Student: What is the target, and where does the binder sit on it?

Tutor: It is a lipase from Actinomycetes. The site spans a strand, several helices and nearby loops, mixing nonpolar and charged side chains. Everything said here about structures and binding is computed, not measured.

Student: Here is the target sequence: MADLDAKEIAARLTKTGIDATQVRYGVQAHRIVYRTVDFKGTPTTASELVAMPKNDERSLRVVSWLHGTEVYRGEVASVNDESPDRATALLFASTGRAVSAPDYLGLGKGPGIHPYGNPKATVTASVDALRATRTFARREGRGLDRRVLISGFSQGGPATMLVGRALQQGVDPYFRPGALAPVSGPFDLSGFEAAAADDKVERSPLYLAYFATAWNRMYGLYGAPDQAFRAPYDKTVQTLFDGDHKASELAAALPKTSKQLFTEEFLQKVRHPTGDLRRKLEVMDTTCDWRPDVPVHLFHARGDKDVSFTNSLRCQRQLTAHGADQQLSDVGEFDHSTTVLKALPQVVREFDTAR

And the starting design, a 90-residue minibinder: SNLPIILEIVSLVSKLVDSGGDKKYIRKLYKLRPRLTDKNKKIFDEMMYYGKKYFRTGDEDNYLMFMFFLSGLISSLQEEDGNHNEIWVE

Modelled complex:
């Protein structure tokens, strides 16, 4: 799929906005399709990007890179050559690590609609991606160390903590966490969606509509679309989040605010969740509410207008209450998408010190 | 082939969840335990621990762990058959 020398990688990282001074090796990258299960436990397939350093090491540490929110199946690391997530995988691999960068269900080459925000689907597809990466490495005569270095951006932040927890609890007989480095995660998902309902986050209508349509498909949040969405959006919005529409198409099809998009009744439901919705959100509000056996280094920018810095403070409080080895770095006054690019060199350094 | 026991486990877990924790499905699941390897018995025991705790308390975190271990058990059983290690490199 791709075969890049160190110079080509450094040029690509620089173009993306990632500091390239840590690049050491060329990289070979492949799209892998692998078997997994969907939200309901039904067999399906997913895709990932696997990146391998071009060196003579026979045993490699592995990085699991968990990408942020994507509405279009074609924007993910295994499909889009210019994806920031592909650049991220190339960075980690160029420093001597194998990389597993899952696309998630319903994105990349996976069939169906992405179950956005579902913790079970996210963990299952990501752990199965690690298993697929290990199978690929074996075919290349290389082994993967069992201690996984896990990092992710935005929705990939809670995913980092969920995968880390699942591996620590023994859901896989081989892999366990080695280090956790979540970046700019919405660790207060109920608060994040409530803020989006109040138009207090960047791209509020887009985030809330993705959440609403995905969670309605999975859990049944509203009866008919006109109970959640105002006319004329009640007739179109359900089909817009099918994985085949680019973010620019969605932005053009949606009004500028959540207030314009949603009925007041639905906005109040998001602001004050009860019953099953409240219980489902609590799972995502407590992704840090456990004791990792390995260091956790949180990264977040105070300038982030999509996901407030208070989300990483919440994660830090939960980890501190459990006595975890944790720290939180303020990356600076950067917006959401710039934050990950600035954090990545620090994540590499964090992983250099991991045991 | 582990496909038959996988289908039995999935079916019984579905019925257990739909019934809100009816003990007859817990007992039926435990009747399957002797057919598992020692490795898979450990995964099964973790699954049942969190499942029973969920049905007693209603705590969604326990439901999440219950489902993670179910997925892990299915994956491990498939791997024993060689089916899970199939990959397509592009």

How do they meet?

Tutor: The binder's fourth helix lies against target residues including K120, R165 and Q169. A loop then leads to its terminal strand, which pairs with the target's strand at R31 and V33.

Student: What would you expect from H84K, in that binder loop?

Tutor: Roughly unchanged predicted binding, so the start remains the running best. H84 rests against the target's R131. Lysine instead forms a salt bridge with target D128 and hydrogen bonds with R35 and T135. Contacts with the target's Q169 and P119 are lost elsewhere, perhaps offsetting the gain.

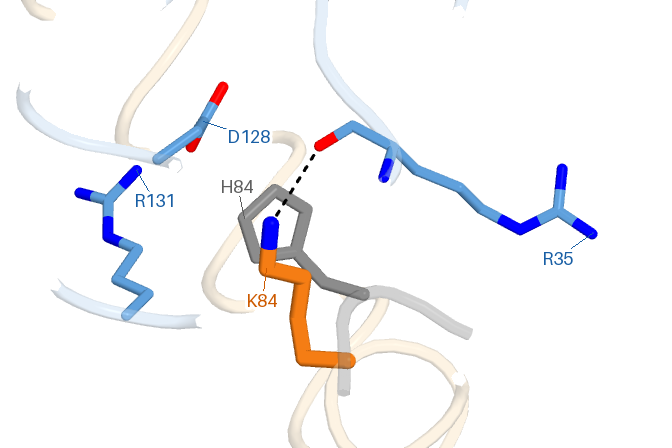
H84K near the target's R35, D128 and R131, with the old side chain gray, the new one orange and target residues blue. Each close-up shows one of several predicted models, with close polar atoms joined by dashes; some don't hold up in repeat predictions, and the text doesn't count them.

Student: Would E86N, in the same loop, be preferred over the running best?

Tutor: Yes, it is predicted to bind far better and becomes the running best. E86 forms a salt bridge with the target's R35, whereas N86 makes a backbone-to-backbone hydrogen bond with it. Extending the strand pairing may be worth more than the charge pair, though the pose also shifts, so the cause may not be purely local.

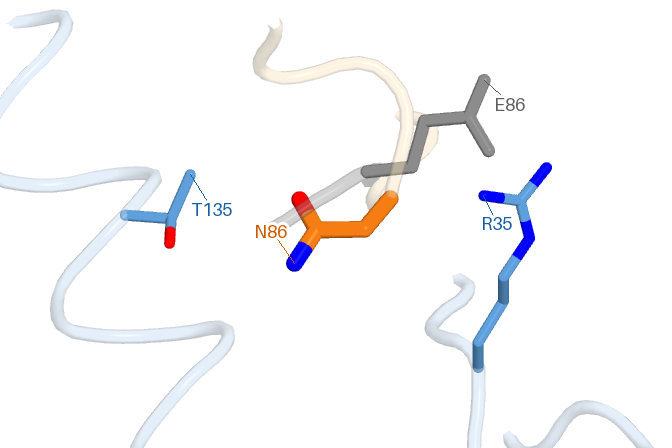
E86N with the target's R35 and T135.

Student: D61W, on the fourth helix: good idea or bad idea?

Tutor: Good idea: predicted affinity rises, and the edit carries forward. D61 lies against the target's K120. The pose shifts again, and tryptophan settles on target R165, A166 and Q169, hydrogen bonding to Q169. Its broad ring probably covers this surface as a short acid cannot.

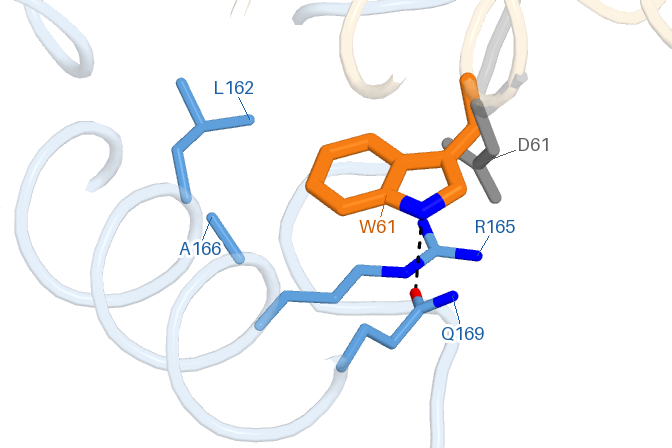
D61W with the target's L162, R165, A166 and Q169, the old binder laid onto the new pose.

Student: If W61R and M67Q, both on that helix, were the only differences from the running best, would binding stay the same?

Tutor: No, it is predicted to decrease, so neither is kept. Arginine leaves the tryptophan's patch to touch the target's V283 and form a salt bridge with D289. Q67 contacts target K120, as methionine does. Losing the ring is a plausible cause, but the edits are not separated.

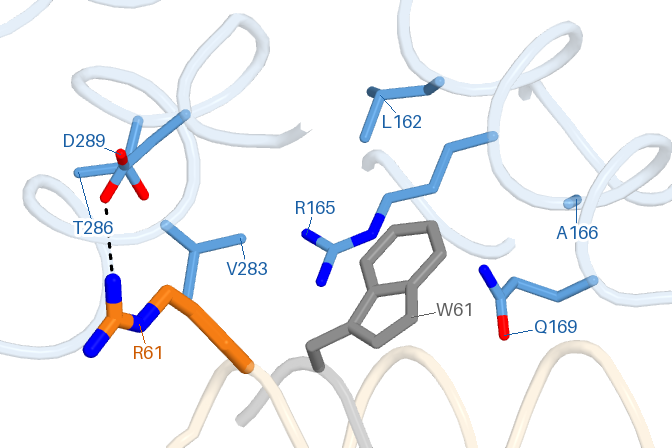
W61R with target residues including R165, Q169, V283 and D289.

Student: True or false: with M67E, the binder no longer binds as well as the running best.

Tutor: False; it is modelled to bind about as well, and the running best stands. Glutamate keeps methionine's contact with the target's K120 and adds a salt bridge. Meanwhile the binder's W61 loses its hold on Q169. An exposed charge pair may also barely repay the cost of shedding water.

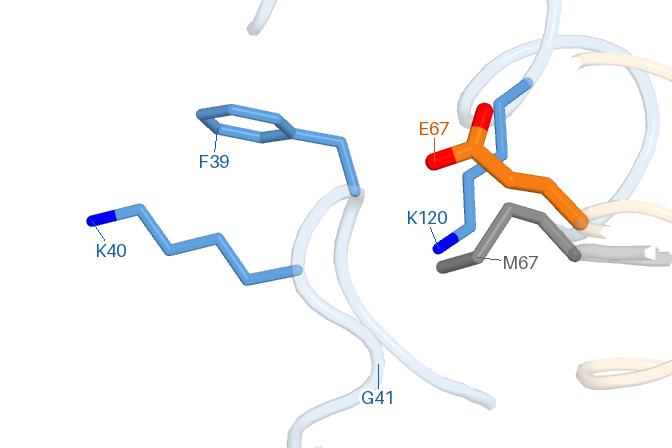
M67E with the target's F39, K40, G41 and K120.

Student: What is your best estimate for Y63H on the helix, with N85Q and N86F in the loop?

Tutor: They strengthen predicted binding, and all three carry forward. H63 rests on the target's K120, which tyrosine only grazes. N85 hardly reaches the target, but Q85 takes over the backbone pairing with R35 and lies against D128, R131 and A132. F86 enters a largely nonpolar pocket of target I32, A132, T135, F136 and R139. The binder's I87, its previous occupant, now sits along V33, Y34 and R35. The segment effectively slides by a residue, and no edit can take the credit alone.

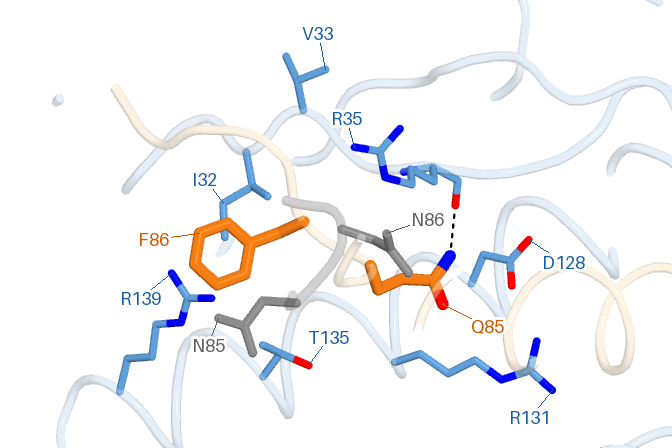
N86F and N85Q with target residues including I32, R35, D128, R131, T135 and R139.

Student: What would you expect from I87H, in the binder's strand?

Tutor: Weaker predicted binding, so isoleucine stays. Histidine keeps the backbone bond to the target's V33 and hydrogen bonds to R35, but gives up isoleucine's packing along V33, Y34 and R35. The binder's Q85 loses contacts too. A branched, nonpolar side chain probably suits this strand better.

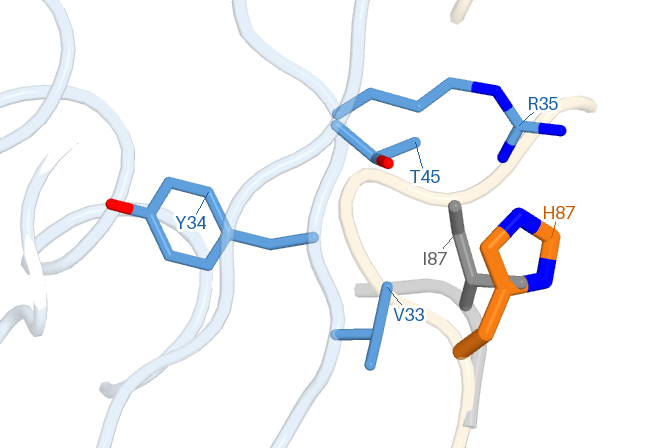
I87H with the target's V33, Y34, R35 and T45.

Student: Would I74L, on the fourth helix, together with F86V be preferred?

Tutor: No, the running best is predicted to bind better. I74 sits against the target's V37, which leucine scarcely touches. V86 stays in the pocket but no longer reaches target F136. Both edits loosen packing, so either could be responsible.

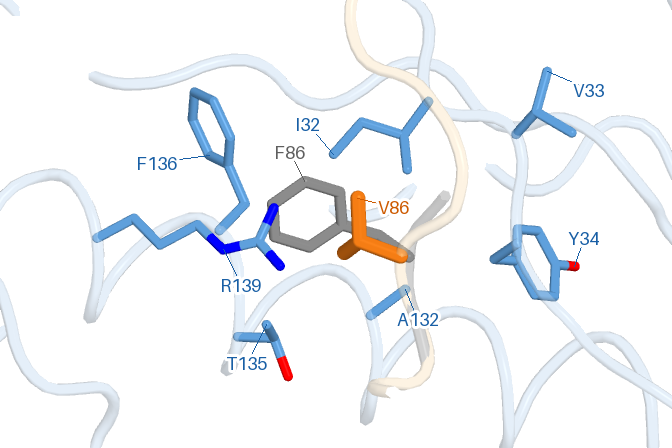
F86V with target residues including I32, A132, T135, F136 and R139.

Student: And F86P: good idea or bad idea?

Tutor: Bad idea; predicted binding drops sharply, and it is not kept. Proline leaves phenylalanine's pocket and only brushes the target's V33, Y34 and R35. With its constrained backbone and no amide hydrogen, it may also disturb the neighboring strand pairing.

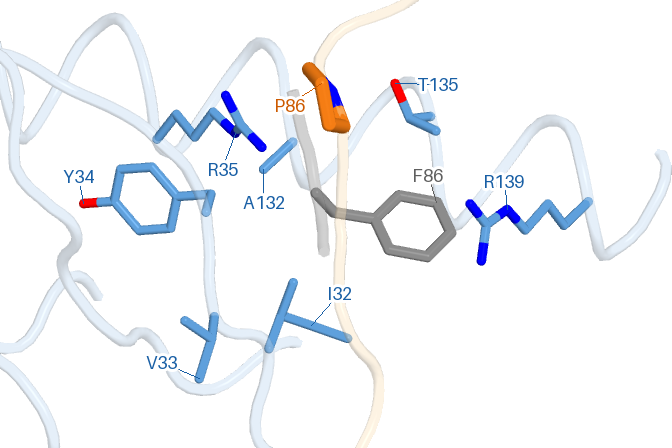
F86P with target residues including I32, V33, Y34, R35 and A132.

Student: If helix edit M65E and loop edit F86R were the only differences, would binding stay the same?

Tutor: No, it is predicted to fall steeply, so both are dropped. The pose shifts, and position 65 trades packing on the target's Q169 and V171 for a salt bridge with K120. R86 sits outside the pocket, near the like charge of target R35, while the binder's I87 moves back in. Both edits put charge where nonpolar packing was, and their costs cannot be separated.

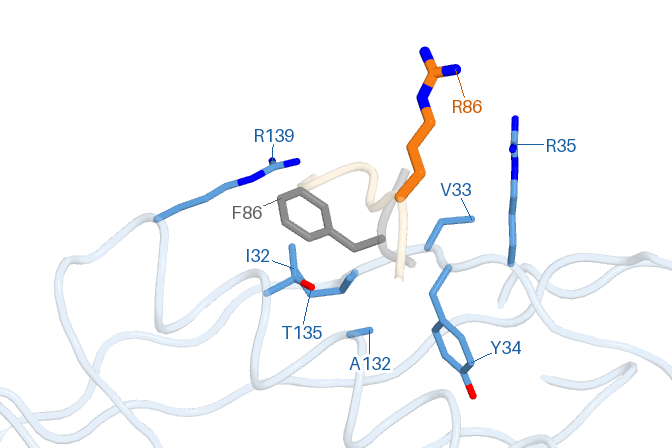
F86R with target residues including I32, R35, A132, T135 and R139.

Student: True or false: with S14H on the first helix and M67I on the fourth, the binder no longer binds as well.

Tutor: False; it is predicted to bind better, and this becomes the running best. S14 has no steady contact, whereas histidine lies against the target's K40 and hydrogen bonds to its backbone and to T42. I67 keeps methionine's contact with target K120 but not with K40. The new anchor is an appealing explanation, although neither edit is isolated.

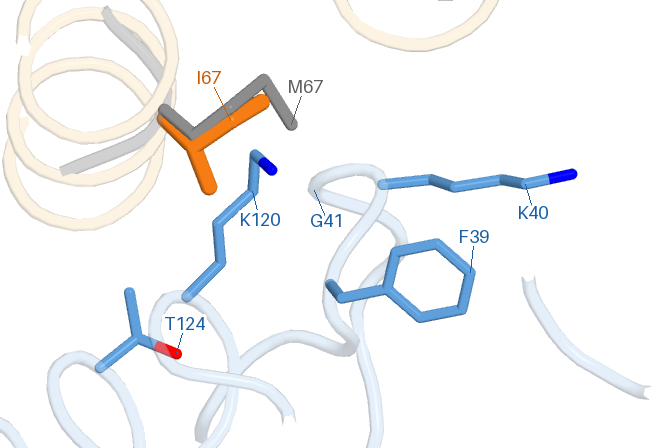
M67I with the target's F39, K40, G41, K120 and T124.

Student: What is your best estimate for H14Y, with L70I and S75A on the fourth helix?

Tutor: They weaken binding, by this prediction, and are not kept. Y14 makes no lasting contact, forfeiting histidine's bonds to the target's K40 and T42. I70 barely reaches target G41, where leucine packs. Position 75 only skims D128 and R131 either way. The lost hydrogen bonds may matter most, but that is an inference.

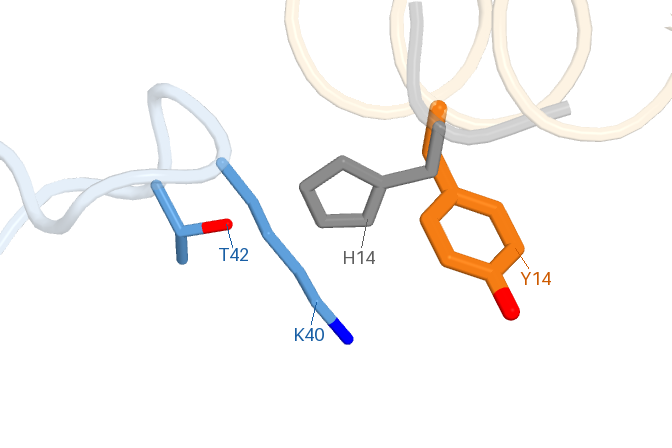
H14Y with the target's K40 and T42.

Student: What would you expect from L64K, on the fourth helix?

Tutor: Weaker predicted binding, so leucine stays. L64 nestles against the target's P119, K120 and V283. With lysine the binder takes a different pose, where K64 forms a salt bridge with target E57 and a backbone hydrogen bond to S59. A positive charge probably fits poorly in the original, mostly nonpolar spot beside K120.

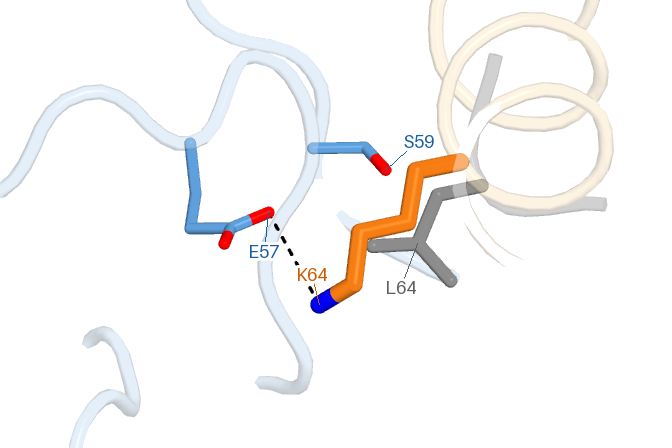
L64K with the target's E57 and S59, the old binder laid onto the new pose.

Student: Which design is best overall?

Tutor: The one completed by S14H and M67I, which also carries D61W, Y63H, N85Q and F86 in place of the original glutamate. It is predicted to bind far better than the start, with a confidently modelled interface.

Its sequence is: SNLPIILEIVSLVHKLVDSGGDKKYIRKLYKLRPRLTDKNKKIFDEMMYYGKKYFRTGDEWNHLMFIFFLSGLISSLQEEDGNHQFIWVE

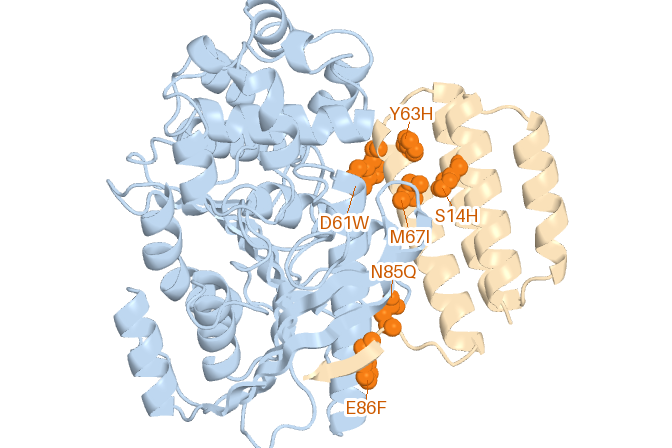
The final complex, with the target pale blue, the binder pale orange and side chains that differ from the start as orange spheres.

Student: So what does this target want from a binder?

Tutor: The predictions favor backbone pairing with the target's R31, V33 and R35, supplied by binder positions 85 to 90. There they favor a large nonpolar side chain such as F86 in the pocket by target I32 and F136, with a branched I87 beside it.

On the fourth helix, they favor a broad ring at 61 against target R165 and Q169, and leucine at 64. Nonpolar M65, F68 and F69 pack around target V171, while position 67 is more tolerant. On the first helix, the better designs carry histidine at 14, bonding to target K40 and T42.

They disfavor proline at 86, histidine at 87 and lysine at 64, and less certainly charge at 61, 65 or 86. Avoid giving up packing for a salt bridge: none of the designs whose edited residue gains one improves predicted binding.